Antibody variants against the Rieske iron-sulfur subunit

The target is the Rieske iron-sulfur subunit of the cytochrome bc1 complex from Streptomycetaceae.

Target sequence: MSDHPATRRTVLQSAAVASVACLGLSACGGPKPMPETDLGSPEQVPVGGAKVFPEQRVIVAQPAKGSFKAFSARCTHQGCVVGGNVDSHGVVTCPCHGSRFNTATGAVVQGPADAPLDTVPVRVRGGKLIAGGAQG

Starting antibody Fv, with each chain numbered sequentially: VH: EVQLVESGAEVKKPGASVKVSCKASGYDFTKLDITWVRQAPGQGLEWMGWINQYIPLVNYAQRLQGRVTMTTDTSTSTAYMELRSLRSDDTAVYYCARLLFTIFDGIFIGLDPWGQGTLVTVSS VL: DIQMTQSPSSLSASVGDRVTITCRASQSISSFLNWYQQKPGKAPKLLISAASKLQSGVPSRFSGSGSGTDFTLTISSLQPDDFATYYCQQNFDAPYTFGQGTKLEIK

Co-folded model of the target and the binder:
């Protein structure tokens, strides 16, 4: 199963079947959204760069001044926390099997992971970076 | 139970190379995320590098770059560490160790188990 | 590279003593820290992972604490089997460096 063409149905078909099997069942809810998490000052994230918040399991990028994106720090290979420093090319490396991710986009740079990091909502509120779902 | 058995002690002259093997055994052992650590006599532990079977990750300690090669042979469940251009300060016990981690927690537990160690003596 | 500095380098203590060994990282490593015990002529043994999580089979007199840059290994009541060298190791960012070790000797 390669990770390329948009016409590939195998994984999407299996996911759709599983979703249909869970339709209408509250007990079958998908993964719990990350609760709102205060990461502290936005100044922690370099403009044009990114920072890993390993305790909160999130990576935050600031691709342009005042513009933030966030990704789950959960490696898509087998769920390890992607810790470590962002290197000079904006890449982080998972310590478990060496998967590498672009922190500006969440994209896989090097396997064995074959899917991008999950996106996480992020915003500045009251002078703080707030990651995760805003309930409410 | 998972075990790591290393090759026997070696005596080398400066300028030579050494290749230490680390054979893994155990019924569930199919993924070899092997770390190599060395210990000079009377000194502490030095992380040398790490290899896994998915992609040859060459995360070597900077001071060993260019002199070390780590490989695996999945058909024999054996990891190898080769150190070239040996110097007297490469005299050390060389350990292999498996990286153990918890998938759902995502924070790996550490190095467990370890091989018994391979003494490499480099003397002129 | 992240430097790990242990204190003290060596320590003499008696059976029954409370022993504290510290480890400082050159940058924040969150809780990505392991502790190992090594006896002469033997491979290291993993004691504690994630700064405070006791490995299975390790006696409860061992405990770990800390986060960020400062970490502590504590042995609450020293036993004869505990005389060894102890190493911390960070697993936050490669290379996954060790502290220089703390040799715990019988007094």
């Amino acid at each position: 199963m390669s990770d390329h063409p948009a016409t590939r149905r195998t994984v999407l078909q299996s996911a759709a079947v599983a979703s249909v099997a869970c339709l209408g069942l509250s007990a079958c809810g998908g993964p719990k959204p990350m609760p709102e998490t205060d990461l502290g000052s936005p100044e922690q994230v370099p403009v044009g760069g990114a920072k890993v918040f390993p305790e909160q399991r999130v990576i935050v990028a600031q691709p342009a001044k005042g513009s933030f994106k966030a990704f789950s720090a959960r490696c898509t290979h087998q769920g390890c926390v992607v810790g470590g420093n962002v290197d000079s090319h904006g890449v982080v490396t998972c310590p478990c099997h060496g998967s590498r991710f672009n922190t500006a986009t969440g994209a896989v740079v090097q396997g064995p992971a074959d899917a991008p990091l999950d996106t996480v909502p992020v915003r500045v509120r009251g002078g703080k970076l707030i990651a995760g779902g805003a309930q409410g | 139970e998972v075990q790591l058995v290393e090759s026997g002690a070696e005596v080398k002259k400066p300028g030579a190379s050494v290749k230490v093997s680390c054979k893994a055994s155990g019924y569930d052992f199919t993924k070899l995320d092997i770390t190599w650590v060395r210990q000079a006599p009377g000194q502490g532990l030095e992380w040398m590098g790490w290899i896994n079977q998915y992609i040859p990750l060459v995360n070597y300690a900077q001071r060993l770059q260019g002199r070390v090669t780590m490989t695996t042979d999945t058909s024999t469940s054996t990891a190898y560490m080769e150190l070239r251009s040996l110097r007297s300060d490469d005299t050390a016990v060389y350990y292999c160790a498996r990286l153990l981690f918890t998938i759902f927690d995502g924070i790996f537990i550490g190095l467990d188990p370890w091989g018994q160690g391979t003494l490499v003596t480099v003397s002129s | 590279d992240i430097q790990m500095t242990q204190s003290p380098s060596s320590l003499s203590a008696s059976v029954g003593d409370r022993v504290t060994i510290t480890c400082r990282a050159s940058q924040s490593i969150s809780s990505f820290l392991n502790w190992y015990q090594q006896k002469p002529g033997k491979a290291p043994k993993l004691l504690i992972s994630a700064a405070s999580k006791l490995q299975s089979g390790v006696p409860s007199r061992f405990s770990g604490s800390g986060s960020g840059t400062d970490f502590t290994l504590t042995i609450s009541s020293l036993q004869p089997d505990d005389f060894a060298t102890y190493y911390c190791q960070q697993n936050f960012d490669a290379p996954y460096t060790f502290g220089q070790g703390t040799k715990l000797e019988i007094k």

Every structure and binding outcome described here is a computational prediction, not a measurement.

Variant 1. Light-chain Ser30Asn changes a CDR-L1 serine that lies against target Pro54 and Glu55 and hydrogen bonds to the glutamate. The modelled interaction gets much weaker, and the mutation is dropped. No reliable pose emerges, so the asparagine's contacts are unknown. It can also form hydrogen bonds, but its longer side chain may not fit where the small hydroxyl does.

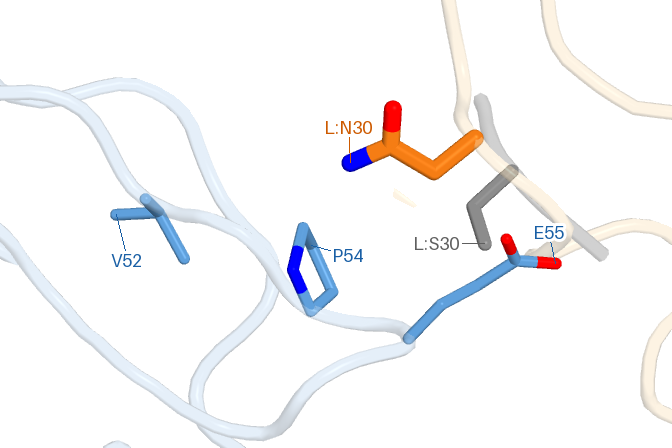
Light-chain Ser30Asn beside target Val52, Pro54 and Glu55, with the old side chain in gray, the new one in orange and target residues in blue. Dashes in these pictures mark polar contacts in a single prediction; only those that persist from model to model count as bonds in the text.

Variant 2. Heavy-chain Tyr54Ala removes a CDR-H2 ring that rests on target His77, His97 and Pro112. This comes out far behind the starting design in the prediction, and the tyrosine stays. The complex cannot be placed with confidence. A methyl group presumably cannot replace the broad surface that the ring offers to two histidines and a proline.

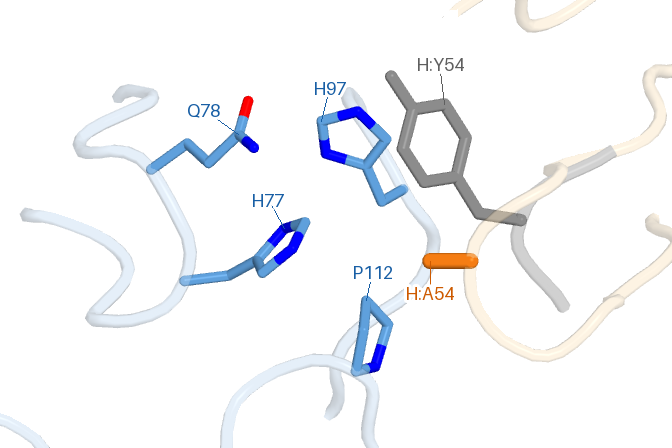
Heavy-chain Tyr54Ala with target His77, Gln78, His97 and Pro112.

Variant 3. Light-chain Phe92His alters a CDR-L3 residue that covers target Pro54, Gly83 and Gly84 and makes a backbone-to-backbone hydrogen bond with Gly84. The mutation is predicted to be severely damaging and is not kept. There is no trustworthy pose to inspect. Glycines leave the target's backbone exposed for a flat ring to lie on, and histidine, though flat, is probably too small and polar for this patch.

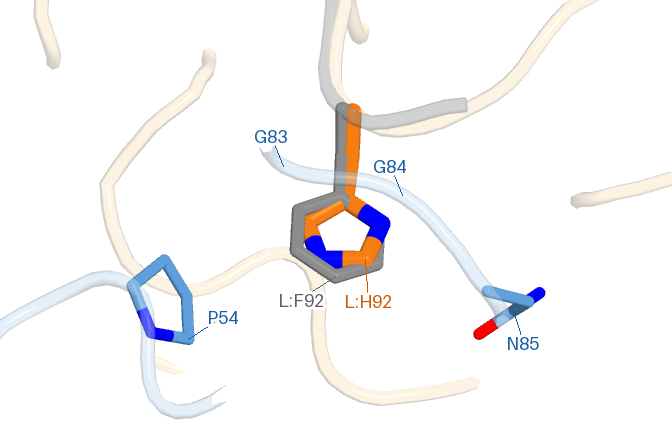
Light-chain Phe92His, laid onto the earlier design's pose, with target Pro54, Gly83, Gly84 and Asn85.

Variant 4. Light-chain Phe92Val puts a short, branched hydrophobic side chain in place of the same ring over target Pro54, Gly83 and Gly84. The modelled interaction gets far weaker, leaving the starting design as the best design so far. Again the pose is uncertain. Taken with the histidine result, this suggests that the position needs a large, mostly nonpolar ring, and that hydrophobicity alone is not enough.

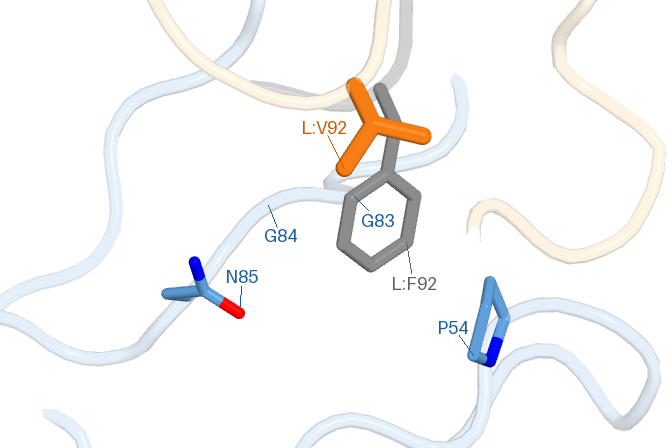
Light-chain Phe92Val, superimposed on the earlier design's pose, with target Pro54, Gly83, Gly84 and Asn85.

Variant 5. Heavy-chain Tyr54Lys and light-chain Ser30Ile are made together, replacing the ring on target His77, His97 and Pro112 and the hydroxyl that bonds to target Glu55. The pair falls far behind in the prediction and is discarded. No dependable pose results, and the blame cannot be divided. Lysine has no flat face and isoleucine has no hydroxyl, so either could be responsible, in keeping with the earlier single mutations at these positions.

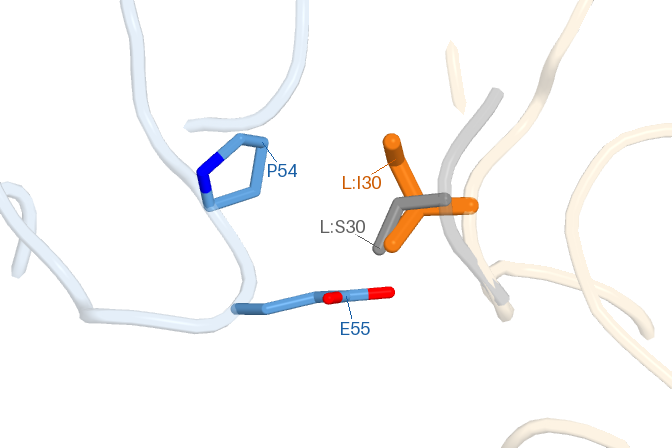
Light-chain Ser30Ile, one of the two mutations, next to target Pro54 and Glu55.

Variant 6. Heavy-chain Asp33Gln is combined with light-chain Phe92Trp. The CDR-H1 aspartate only grazes target Cys96 and His97, while the phenylalanine covers target Pro54, Gly83 and Gly84. The modelled interaction gets stronger, and this becomes the best design so far, with both mutations carried forward. Gln33 lies against target Cys96 and hydrogen bonds to the backbone of Pro95 and Cys96. Trp92 keeps the phenylalanine's contacts, including the backbone bond, and adds a hydrogen bond to target Asn85. Glutamine's extra reach and ability to donate hydrogen bonds plausibly help, as may the larger ring, but neither mutation is tested alone.

Other contacts move too. Heavy-chain Lys31 gains a hydrogen bond from its backbone to target His97, and light-chain Phe32 trades target Val81 for Gly83. Heavy-chain Ile55 loses target Gln110, and heavy-chain Asp105 loses its salt bridge to target Arg57.

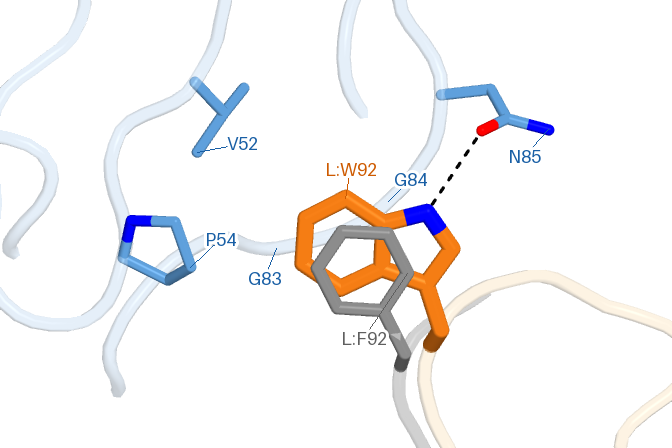
Light-chain Phe92Trp with target Val52, Pro54, Gly83, Gly84 and Asn85.

Variant 7. Light-chain Asp93Asn removes a charge from CDR-L3 with little change in shape. In the starting design, this aspartate touches target Gly84 and Asn85 and hydrogen bonds to both the backbone and side chain of Asn85. The mutation is predicted to be advantageous and joins the best design so far. Asn93 sits against target Asn85 and bonds to its backbone. No new contact accounts for the gain, but a neutral amide may cost less to strip of water than a carboxylate does beside this uncharged stretch of loop.

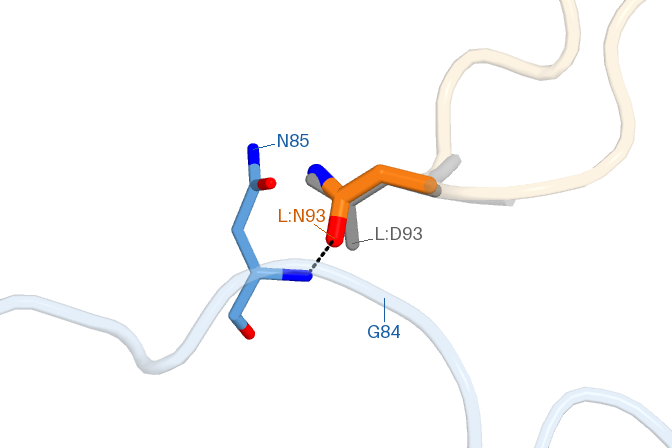
Light-chain Asp93Asn beside target Gly84 and Asn85.

Variant 8. Heavy-chain Asp105Ser changes a CDR-H3 residue that now holds target Arg57 through a hydrogen bond from its own backbone. The variant comes out behind the best design so far in the prediction, so the aspartate remains. Serine preserves that bond, and light-chain Asn93 even gains contact with target Gly84, so the contacts do not explain the loss. A negative charge near the arginine may be useful even without a direct salt bridge.

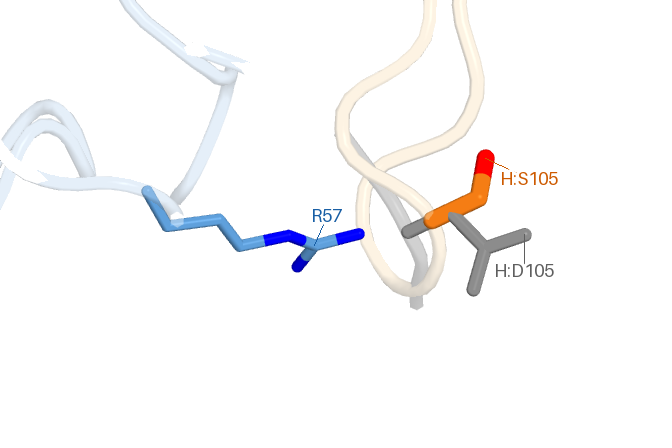
Heavy-chain Asp105Ser with target Arg57.

Variant 9. Heavy-chain Gly106Asp and Ile107Val alter neighbouring CDR-H3 residues. The glycine makes a backbone-to-backbone hydrogen bond with target Val81, and the isoleucine just brushes target Arg57 and Val81. The pair is predicted to be tolerated but brings no clear gain, and is left out. The pose shifts, and Asp106 lacks the bond to Val81 and makes only slight contact with Arg57. Meanwhile, Val107 settles against Val81 and heavy-chain Ile103 picks up target Gly79. The new packing may offset the lost bond, although the two mutations cannot be judged separately.

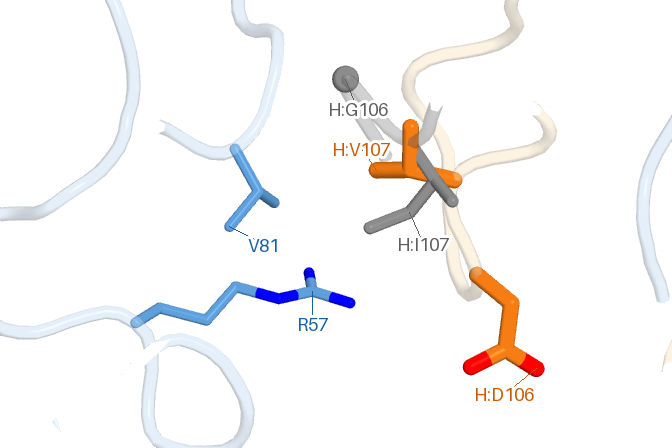
Heavy-chain Gly106Asp and Ile107Val with target Arg57 and Val81, the old binder laid onto the new pose.

Variant 10. Heavy-chain Asn52Asp places a charge on a CDR-H2 residue that touches target His97 and hydrogen bonds to its backbone. The modelled interaction weakens sharply, and the mutation is set aside. No convincing pose is found. Since the two side chains are nearly the same shape, the likely problem is a negative charge in a spot that offers it no suitable partner.

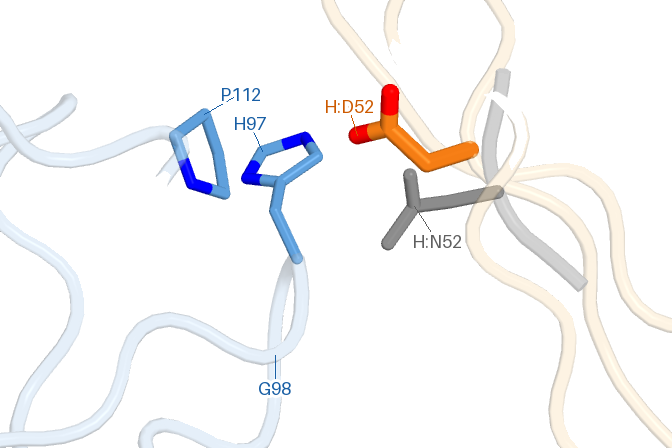
Heavy-chain Asn52Asp near target His97, Gly98 and Pro112.

Variant 11. Heavy-chain Ile103Leu rearranges the branching of a CDR-H3 side chain that hardly reaches target Gln78. The prediction is essentially unchanged, and the isoleucine is retained. Leucine makes the same marginal contact, which suggests that this peripheral position does not distinguish between two similar hydrophobic residues.

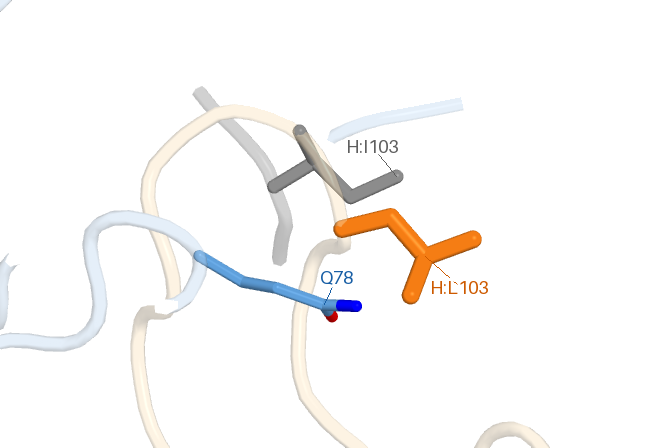
Heavy-chain Ile103Leu with target Gln78, the old binder superimposed on the new pose.

Variant 12. Heavy-chain Ile55Leu is paired with light-chain Tyr96Ser. The CDR-H2 isoleucine rests on target Gly111 and Pro112, and the CDR-L3 tyrosine by now only skims target Pro95. Together they are predicted to be damaging, and neither is adopted. Leu55 keeps Gly111 but loses Pro112, and Ser96 has no lasting contact with the target. Poorer packing on the proline could explain this, as could the loss of a ring that may support neighbouring antibody loops.

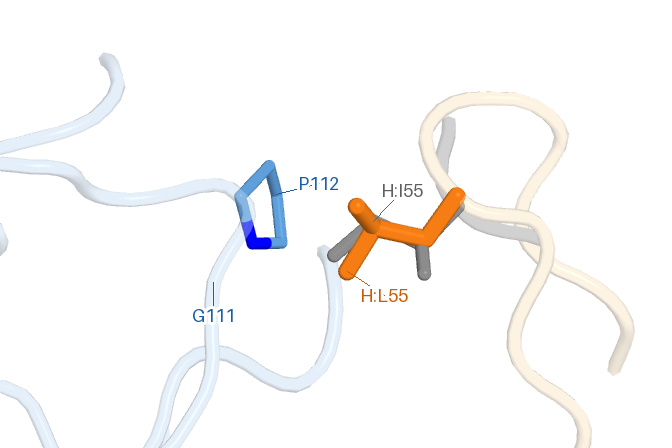
Heavy-chain Ile55Leu with target Gly111 and Pro112.

Variant 13. Heavy-chain Asn52Tyr puts an aromatic ring in place of the amide that touches target His97 and bonds to its backbone. It comes out ahead in the prediction and becomes the best design so far. Tyr52 lies against His97 without the hydrogen bond, while heavy-chain Tyr54 exchanges target His77 for Gly111. The bond is evidently dispensable in the model, probably because a broad, uncharged ring against the histidine more than makes up for it.

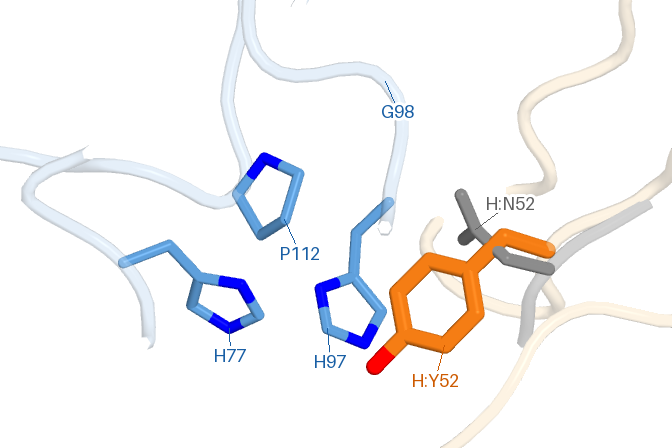
Heavy-chain Asn52Tyr among target His77, His97, Gly98 and Pro112.

Variant 14. Heavy-chain Tyr52Lys replaces that ring on target His97 with a flexible, positively charged side chain. The modelled interaction gets much weaker, so the tyrosine is kept. The pose is no longer reliable. With both aspartate and lysine faring badly where asparagine and tyrosine are accepted, this site appears to disfavor charge of either sign.

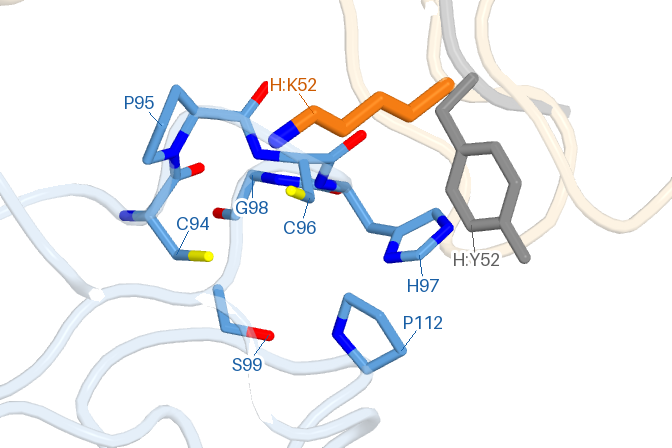
Heavy-chain Tyr52Lys, laid onto the earlier design's pose, with target Cys94, Pro95, Cys96, His97, Gly98, Ser99 and Pro112.

The best design overall is variant 13, which carries heavy-chain Asp33Gln and Asn52Tyr and light-chain Phe92Trp and Asp93Asn. It comes out far ahead of the starting design in the prediction, and its interface is modelled with confidence.

Final sequence: VH: EVQLVESGAEVKKPGASVKVSCKASGYDFTKLQITWVRQAPGQGLEWMGWIYQYIPLVNYAQRLQGRVTMTTDTSTSTAYMELRSLRSDDTAVYYCARLLFTIFDGIFIGLDPWGQGTLVTVSS VL: DIQMTQSPSSLSASVGDRVTITCRASQSISSFLNWYQQKPGKAPKLLISAASKLQSGVPSRFSGSGSGTDFTLTISSLQPDDFATYYCQQNWNAPYTFGQGTKLEIK

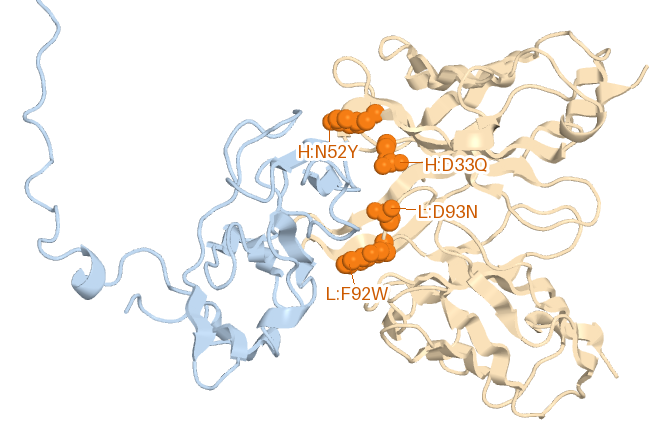
The whole final complex, with the target in pale blue, the antibody in pale orange and side chains that differ from the start as orange spheres.

For this target, the predictions favor aromatic rings laid over loops rich in glycine and proline, with neutral amides bonding to exposed backbone. Around target Pro95 to Gly98, they favor tyrosine at heavy-chain 52 and, as part of a paired change, glutamine at heavy-chain 33. Heavy-chain Trp50, Phe101 and Phe108 also cover this loop, though they are never varied. Target Gly111 and Pro112 are well served by heavy-chain Tyr54, and isoleucine is the safer choice beside it at heavy-chain 55. On the light-chain side, target Pro54 and Gly83 to Asn85 suit a large ring at position 92, tryptophan in the best design, followed by asparagine at 93.

The predictions also favor keeping the small light-chain Ser30 and the acidic heavy-chain Asp105 near target Arg57, while heavy-chain 103, 106 and 107 allow some latitude. The changes to avoid are a charge at heavy-chain 52, loss of the ring at heavy-chain 54, a smaller side chain at light-chain 92 and a bulkier one at light-chain 30.